Fitting a nanobody to a DUF6678 family protein

How does a binder grip a surface that offers few charges to pair with? The site considered here, on a DUF6678 family protein from Paludisphaera, consists largely of loops rich in alanine, proline, glycine and larger nonpolar residues. A binder has mainly hydrophobic patches and exposed backbone to work with.

The target, possibly one domain of the full protein, is: MRAQERELEAWRRYVARENLVSAMNATKWREATEAMRGLAGGPPGFRIKDLQGLEPGPATVDREWIYHPRPWETIEWLDIGPDLRRDEIIATLKKVGAPISLEGGRVRIWGWLRPGVAPAFL

The starting nanobody is: QVQLQESGGGLVQPGGSLRLSCAASGDISNFKSLGWYRQSPGKQRELVATINSSGHKFHVYSVKGRFTISRENAKNAWYLQMNSLKPEDTGVYYCHAAFESGRDSWGQGTQVTVSS

The two are predicted to dock like this:
């Protein structure tokens, strides 16, 4: 509990220091993950860039939409795919109201925006 | 360097409406994205709405259907129409412009207070 509180306080300081802007909250992350788990054919693959974390490698793939070792609010962005169901994924996330853009062959959900970042939101 | 100035904030009762305006003091014809952001007491600044150079609009889920971003093509200005206002919409609203160069500009903020 105290270690988690110190980690959360470090994030709040980081977010304030770097002038990050929130695009998601815990409820919206929960709705997005539930929608992806409910896709016909099973959940798509994804990769995460955490705040203060390294960018994931191009081969990084996770399919376990339930688990994240930190609160979902610490995710800077989450890339889905490549997946043949891209149009369905986009339509589903638009119904959720998630802030998404296309990044190469992947659909990106934005958790936080850095200064100067202006995604082409769908 | 483009300077931005918001106007139209104020005090309004729940269910009321406000229209925010952002005026730019320079050429914004090369913008990538124009937007509105807000910061409530004790919270981080959050995205509200954007409009890109092709006219495509995005609104976050909490304001979709209630707020509308717009831009007048002949003017150096964009707007946020805010309908069906709720107490949770209270905060300082900032306009923002992002450019292809990677530079951006922020306004100074205008207070919106929704209270009975």
């Amino acid at each position: 509990m105290r270690a988690q509180e110190r980690e959360l306080e470090a994030w709040r300081r980081y977010v304030a220091r770097e002038n990050l802007v929130s695009a998601m909250n815990a409820t919206k992350w929960r709705e997005a993950t539930e929608a992806m788990r409910g896709l016909a054919g099973g959940p798509p693959g994804f990769r995460i860039k955490d705040l203060q974390g390294l960018e994931p490698g191009p081969a990084t793939v996770d399919r376990e939409w339930i688990y994240h070792p930190r609160p979902w609010e610490t995710i800077e962005w989450l890339d889905i795919g490549p997946d043949l169901r891209r149009d369905e994924i986009i339509a589903t996330l638009k119904k959720v109201g998630a802030p998404i853009s296309l990044e190469g062959g992947r659909v990106r959900i934005w958790g936080w925006l850095r200064p100067g970042v202006a995604p082409a939101f769908l | 360097q483009v300077q931005l100035q918001e106007s139209g904030g104020g005090l309004v009762q729940p269910g009321g409406s406000l229209r925010l305006s952002c005026a730019a003091s320079g050429d914004i014809s090369n913008f990538k994205s124009l937007g509105w952001y807000r910061q409530s007491p004790g919270k981080q600044r959050e995205l509200v709405a954007t409009i890109n150079s092709s006219g495509h609009k995005f609104h976050v889920y909490s304001v979709k259907g209630r707020f509308t971003i717009s831009r007048e093509n002949a003017k150096n200005a964009w707007y946020l129409q805010m309908n069906s206002l709720k107490p949770e919409d209270t905060g300082v609203y900032y306009c923002h412009a992002a450019f292809e160069s990677g530079r951006d500009s922020w306004g100074q903020g205008t207070q919106v207070t929704v209270s009975s």

All structures and outcomes here are computed predictions, and real binding may differ. Each mutant is made from and compared with the parent, meaning the best design so far. Changed residues always belong to the nanobody.

Q: Ser33 in CDR1 grazes target Ala118, and Asp104 in CDR3 hydrogen-bonds to the backbone of target Gly116. What happens with tryptophan in place of Ser33 and serine in place of Asp104?

A: The pair is expected to reduce affinity greatly, so the starting design remains the parent. No reliable complex is predicted, leaving no contacts to inspect. Added bulk or a lost hydrogen bond could be responsible.

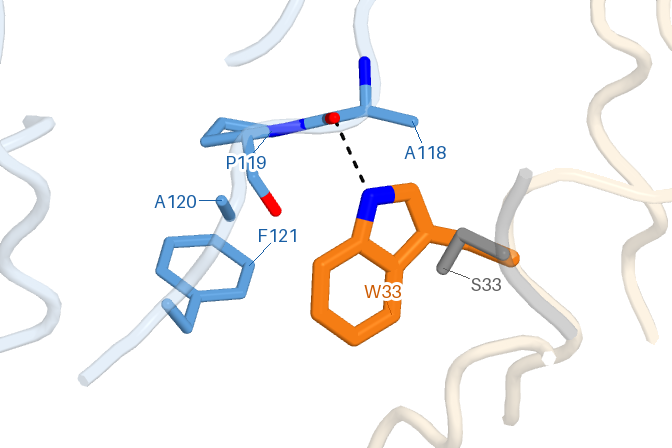
Tryptophan (orange, new) in place of Ser33 (gray, old), with target residues Ala118 to Phe121 in blue. Only one of the repeated predictions is pictured each time, with dashes for its possible hydrogen bonds; the discussion ignores those that don't recur across predictions.

Q: Gly102 in CDR3 lightly touches target Gly116. What about asparagine in place of Gly102, with arginine in place of Ser33 beside target Ala118?

A: A large drop in affinity is expected, and the parent stays. The nanobody finds no dependable placement, perhaps because one or both positions lack room.

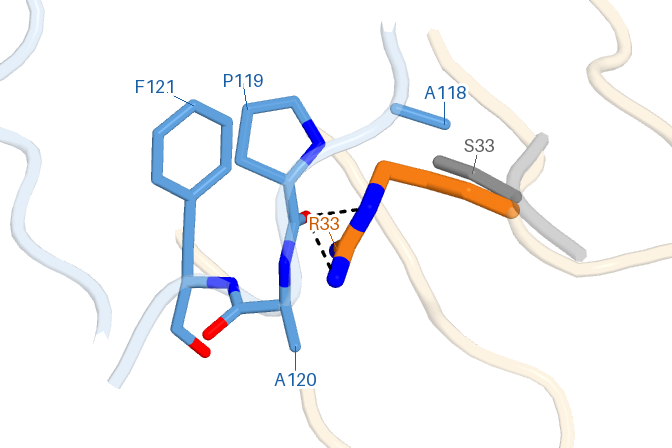
Arginine in place of Ser33, with target Ala118 to Phe121.

Q: Lys32 in CDR1 rests on target Ala118, while Phe58 in CDR2 lies against target Ala98, Pro99 and Phe121. How do methionine in place of Lys32 and tyrosine in place of Phe58 fare?

A: They are expected to reduce affinity sharply. The binding geometry becomes uncertain. A hydroxyl may be costly in that nonpolar patch, though methionine could also contribute.

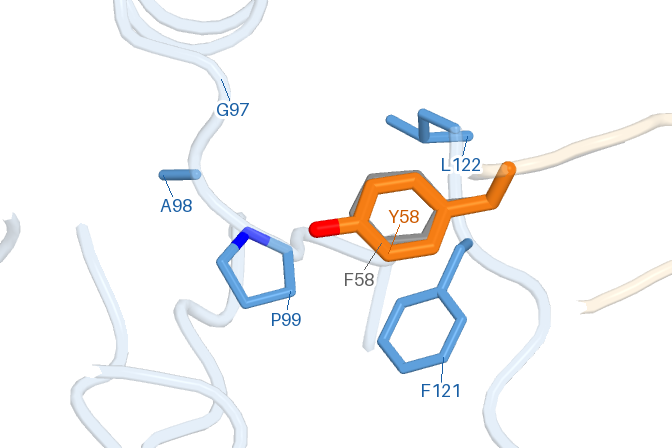
Tyrosine in place of Phe58, overlaid on the parent's pose, with target Ala98, Pro99 and Phe121.

Q: What follows from aspartate in place of Gly102 and leucine in place of Asp104, replacing a light touch and a hydrogen bond at target Gly116?

A: This mutant is expected to reduce affinity and is set aside. Leucine packs against target Gly116, aspartate finds no stable partner, and binder Lys32 leaves target Ala118. Nonpolar contact may not repay those losses.

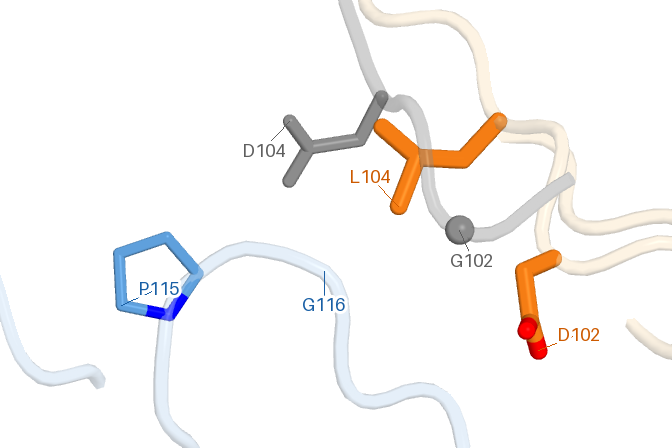
Leucine in place of Asp104 and aspartate in place of Gly102, with target Pro115 and Gly116.

Q: His56 in CDR2 hydrogen-bonds to the backbone of target Phe121 and leans on target Leu122. What about serine in place of His56, plus asparagine in place of Asp104, the partner of target Gly116?

A: Affinity is expected to stay about the same, and the parent is kept. Both new side chains only brush the target. Binder Asn52 now bonds to the target Phe121 backbone and meets target Ala120, and binder Phe58 reaches target Gly97. Binder Lys32, Tyr61 and Trp106 lose contacts, so gains and losses may cancel.

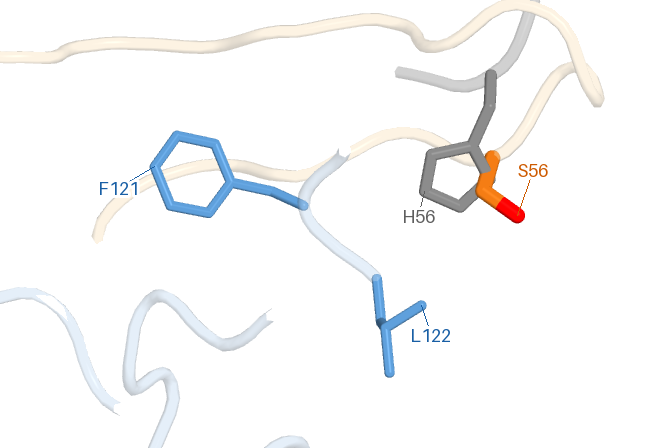
Serine in place of His56, with target Phe121 and Leu122.

Q: Thr50 in CDR2 just reaches target Phe121, part of the patch under binder Phe58. What is the effect of leucine in place of Thr50 and tryptophan in place of Phe58?

A: Together they are expected to reduce affinity severely. No convincing complex emerges. Two enlarged side chains may crowd the same target ring.

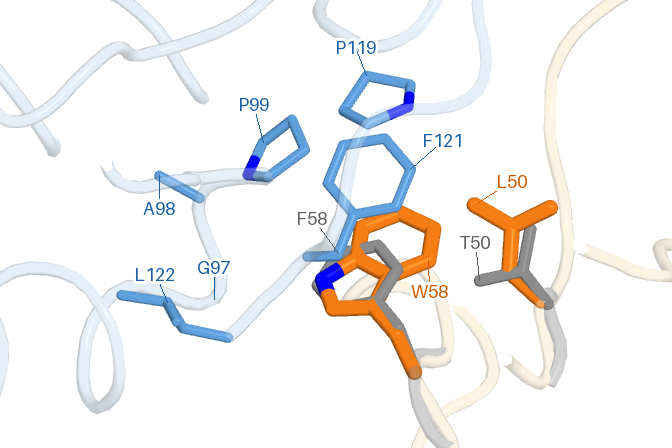
Tryptophan in place of Phe58 and leucine in place of Thr50, overlaid on the parent's pose, with target Pro99, Pro119 and Phe121.

Q: His56 contacts target Phe121 and Leu122, and Gly102 skims target Gly116. How does a mutant fare with tyrosine in place of His56 and serine in place of Gly102?

A: Predicted affinity falls steeply. With the placement unresolved, the cause is open: tyrosine may be too large, or CDR3 may need glycine's flexibility.

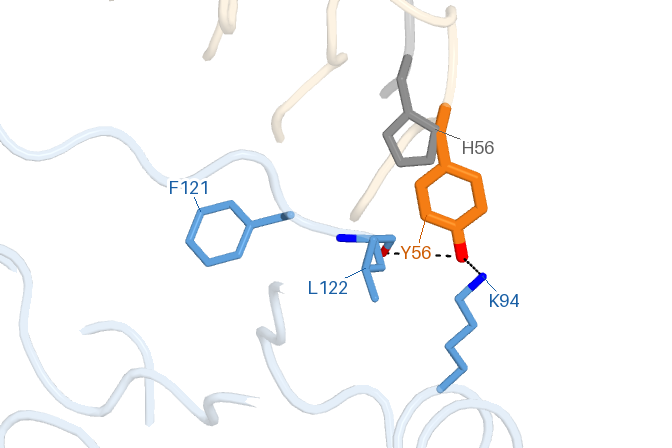
Tyrosine in place of His56, with target Lys94, Phe121 and Leu122.

Q: What about isoleucine in place of Phe58, on the patch around target Pro99, and isoleucine in place of Gly102, near target Gly116?

A: These changes are expected to reduce affinity greatly. The complex cannot be modelled with confidence. A branched side chain may substitute poorly for either a flat ring or a flexible glycine.

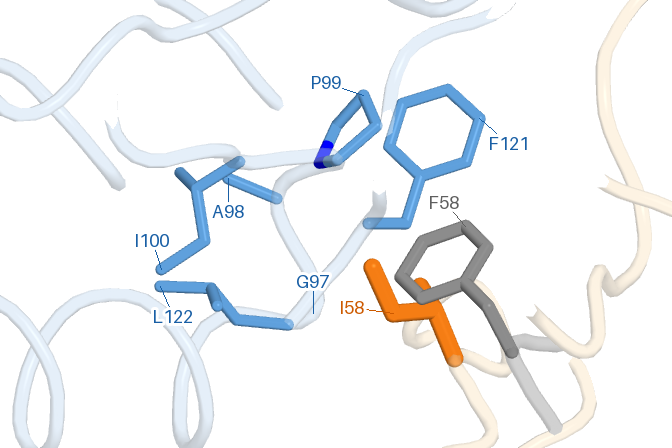
Isoleucine in place of Phe58, with target Gly97 to Ile100 and Phe121.

Q: Ser33 borders target Ala118, and Phe58 covers target Ala98, Pro99 and Phe121. What comes of threonine in place of Ser33 and leucine in place of Phe58?

A: A heavy loss of affinity is expected. Although both changes are conservative, no trustworthy pose remains, suggesting that shape matters at one or both positions.

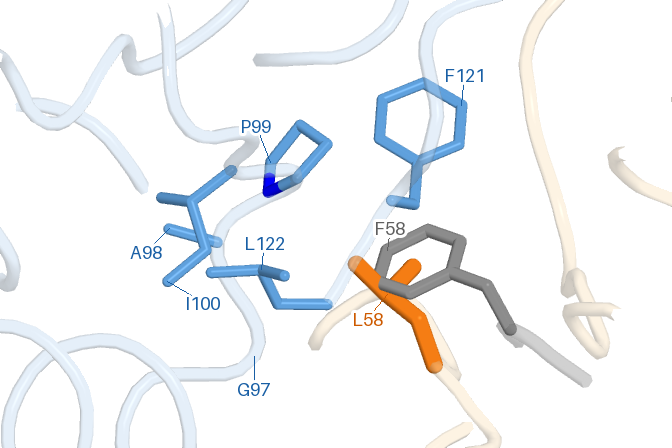
Leucine in place of Phe58, with target Ala98, Pro99 and Phe121.

Q: What does threonine in place of Phe58 do alone, at that same nonpolar patch?

A: It is expected to reduce affinity drastically. This single change is enough to leave the binding mode undefined, so the ring probably serves as an anchor that a small polar residue cannot replace.

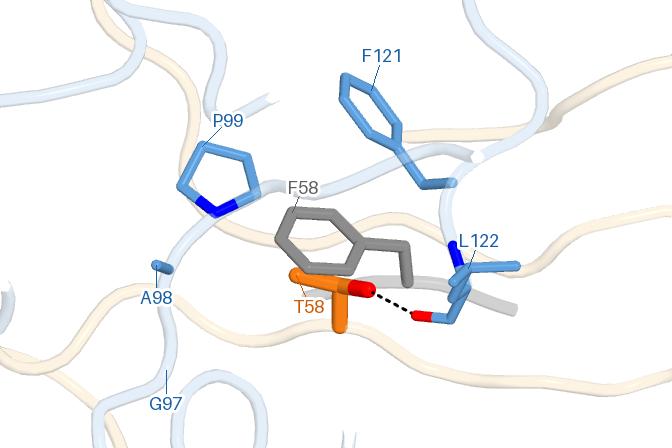
Threonine in place of Phe58, with target Ala98, Pro99 and Phe121.

Q: Lys32 touches target Ala118, and His56 engages target Phe121 and Leu122. What about methionine in place of each?

A: The mutant is expected to reduce affinity strongly. It yields no credible complex. Methionine cannot reproduce histidine's hydrogen bond, but the effects of the two changes cannot be separated.

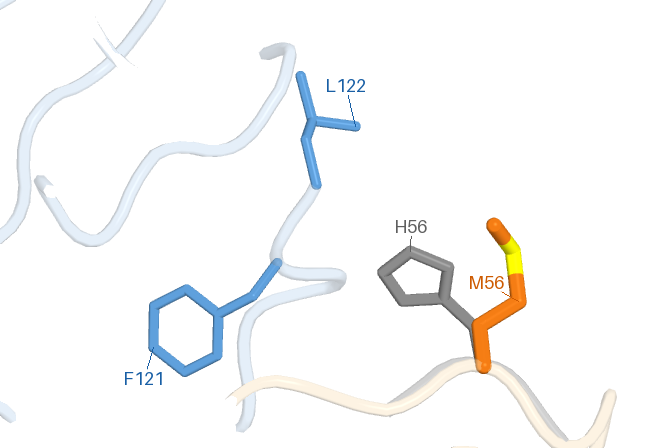
Methionine in place of His56, overlaid on the parent's pose, with target Phe121 and Leu122.

Q: How does arginine in place of Ser33, next to target Ala118, combine with tyrosine in place of Phe58, on the target Pro99 patch?

A: Much lower affinity is expected, with no settled pose. Each change has appeared in another mutant with this result, so either might suffice.

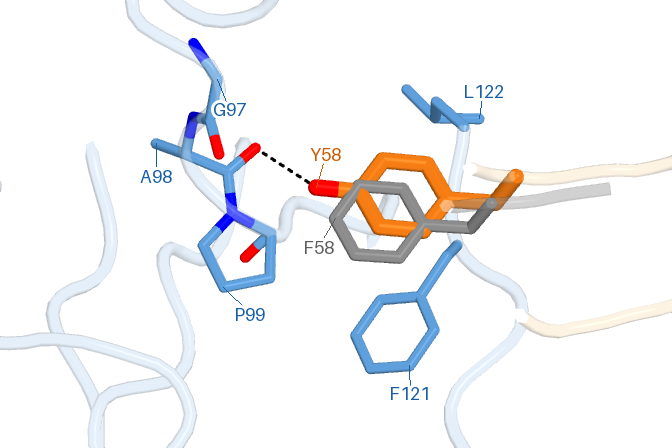
Tyrosine in place of Phe58, with target Gly97 to Pro99 and Phe121.

Q: Lys32 packs against target Ala118, which Ser33 only grazes. What happens with aspartate in place of Lys32 and arginine in place of Ser33?

A: This pair is expected to reduce affinity greatly. The prediction gives no firm interface. This nonpolar stretch offers neither new charge an obvious partner, which may contribute.

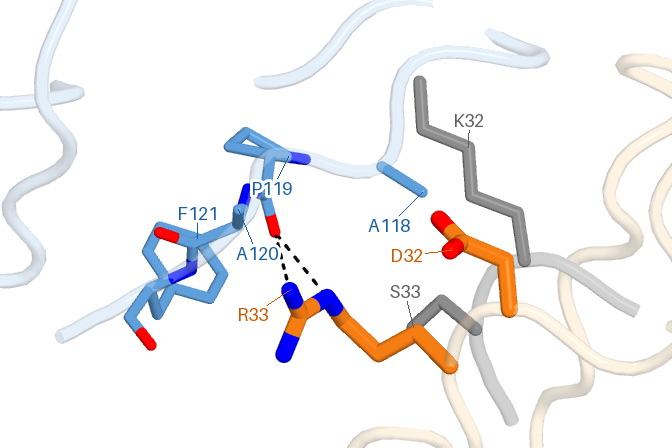
Aspartate in place of Lys32 and arginine in place of Ser33, with target Ala118 to Phe121.

Q: What about valine in place of Lys32, at target Ala118, and glutamate in place of Asp104, which bonds to target Gly116?

A: Affinity is expected to fall far below the parent's. No reliable arrangement is found. The longer acid may fit poorly, or valine may disturb CDR1.

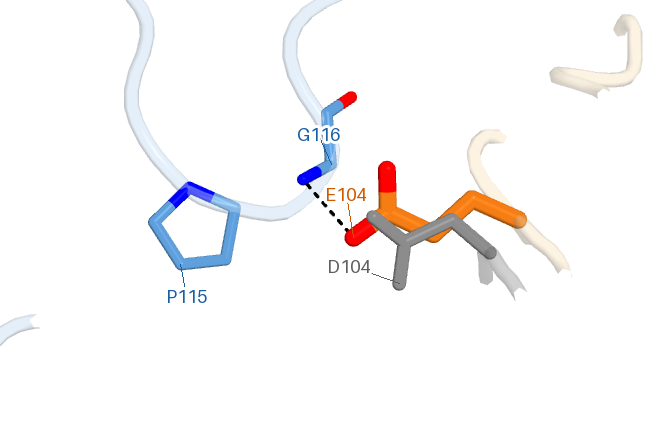
Glutamate in place of Asp104, with target Pro115 and Gly116.

Q: Phe58 sits on the target Pro99 patch, and Asp104 bonds to target Gly116. What follows from tyrosine in place of Phe58 and arginine in place of Asp104?

A: They are expected to reduce affinity sharply, and the pose is again uncertain. Tyrosine here gives this result with every companion change, which casts suspicion on its hydroxyl without isolating it.

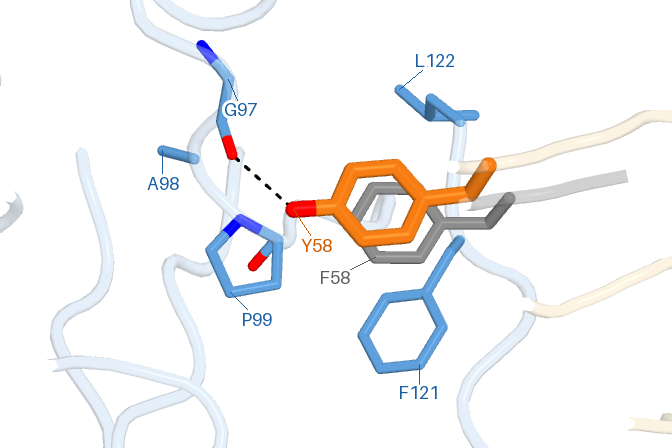
Tyrosine in place of Phe58, with target Pro99, Phe121 and Leu122.

Q: The binder's own Ala98, in CDR3, lightly touches target Ala118. How does glycine in place of Ala98 fare alongside asparagine in place of Asp104, the partner of target Gly116?

A: The combination is expected to enhance affinity and becomes the parent. Glycine still grazes target Ala118, and asparagine packs against target Gly116. Binder Ser33 replaces Lys32 on target Ala118. Binder His56 loses its contacts, while binder Asn52 meets target Ala120 and bonds to the target Phe121 backbone. Removing a methyl group and a charge may let the loops resettle, though neither change is tested alone.

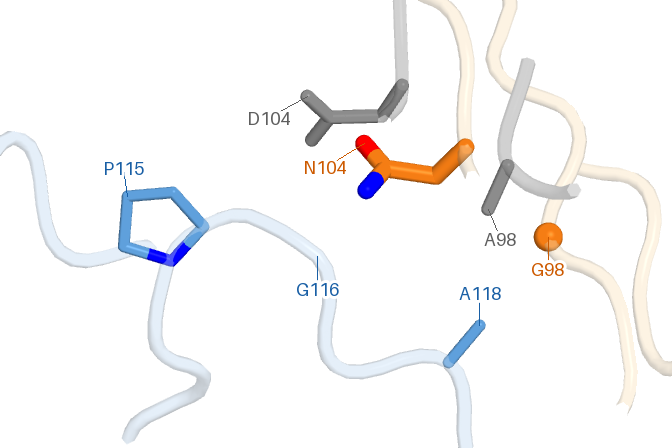
Asparagine in place of Asp104 and glycine in place of binder Ala98, with target Pro115, Gly116 and Ala118.

Q: Asn52 in CDR2 now touches target Ala120 and hydrogen-bonds to target Phe121. What does serine in place of Asn52 do?

A: Serine is expected to enhance affinity and is carried forward. It keeps the target Ala120 contact without the hydrogen bond, and binder His56 regains target Leu122. A smaller side chain probably lets CDR2 fit better.

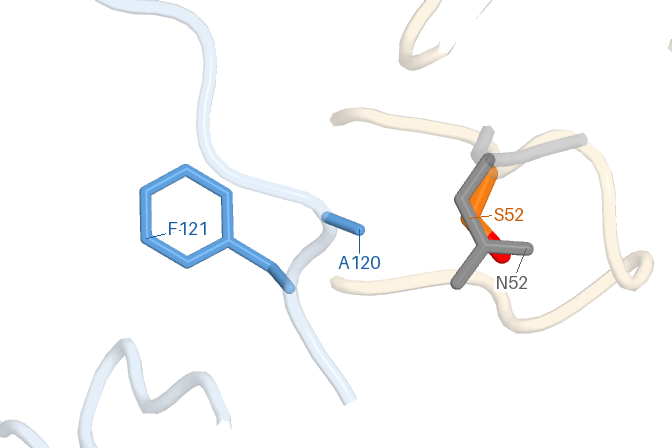
Serine in place of Asn52, with target Ala120 and Phe121.

Q: His56 rests on target Leu122, which Lys57 scarcely reaches. What about asparagine in place of His56 and isoleucine in place of Lys57?

A: Enhanced affinity is expected, making this mutant the parent. Asparagine keeps the packing on target Leu122, and isoleucine only brushes it. The contacts do not explain the gain.

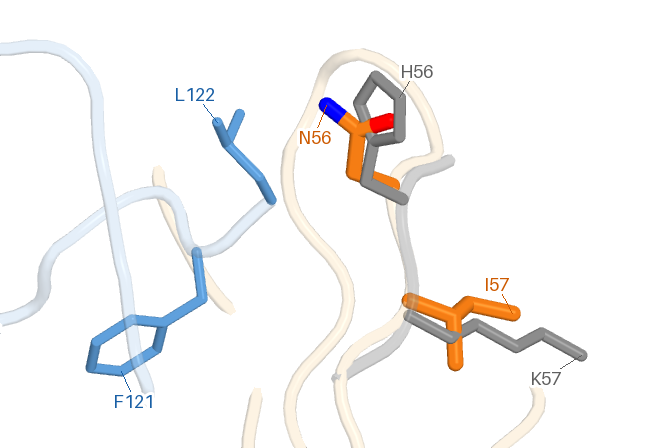
Asparagine in place of His56 and isoleucine in place of Lys57, with target Phe121 and Leu122.

Q: What is the effect of aspartate in place of Ile57, on the fringe of target Leu122?

A: It is expected to reduce affinity, so isoleucine stays. The contact remains marginal and offers no explanation, though a negative charge may be unwelcome near this nonpolar end of the target.

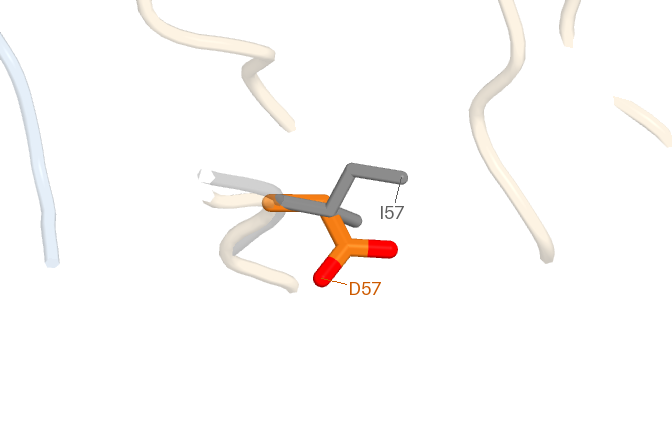
Aspartate in place of Ile57.

The best design carries Ser52, Asn56, Ile57, Gly98 and Asn104. Its interface is confidently predicted, and the changes together are expected to enhance affinity greatly over the start.

Its sequence is: QVQLQESGGGLVQPGGSLRLSCAASGDISNFKSLGWYRQSPGKQRELVATISSSGNIFHVYSVKGRFTISRENAKNAWYLQMNSLKPEDTGVYYCHAGFESGRNSWGQGTQVTVSS

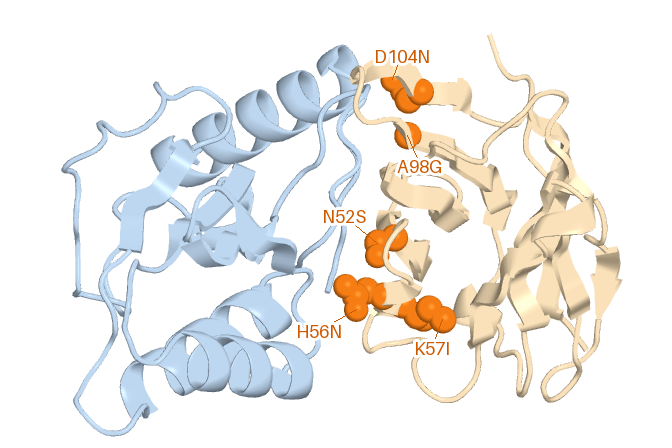
The final complex, with the target pale blue, the nanobody pale orange and its changed side chains as orange spheres.

The predictions favor a binder with phenylalanine at position 58, lying on target Gly97, Ala98, Pro99 and Phe121. The framework supplies much of the remaining interface, although it is never varied. Binder Arg45 and Leu47 form backbone hydrogen bonds with target Ser22, binder Tyr37 and Trp106 cover target Val21, and binder Gln44 meets target Val15 and Trp112.

Along the target's loop from Gly116 to Leu122, the predictions favor compact, neutral binder residues: serine at 33, which ends up bonded to the target Pro119 backbone, serine at 52, asparagine at 56 and 104, and glycine at 98 and 102. Isoleucine is preferred to aspartate at 57. They disfavor replacing Phe58, enlarging positions 33 or 102, and introducing charges beside this loop, though only the preferences at 52, 57 and 58 have support from single changes.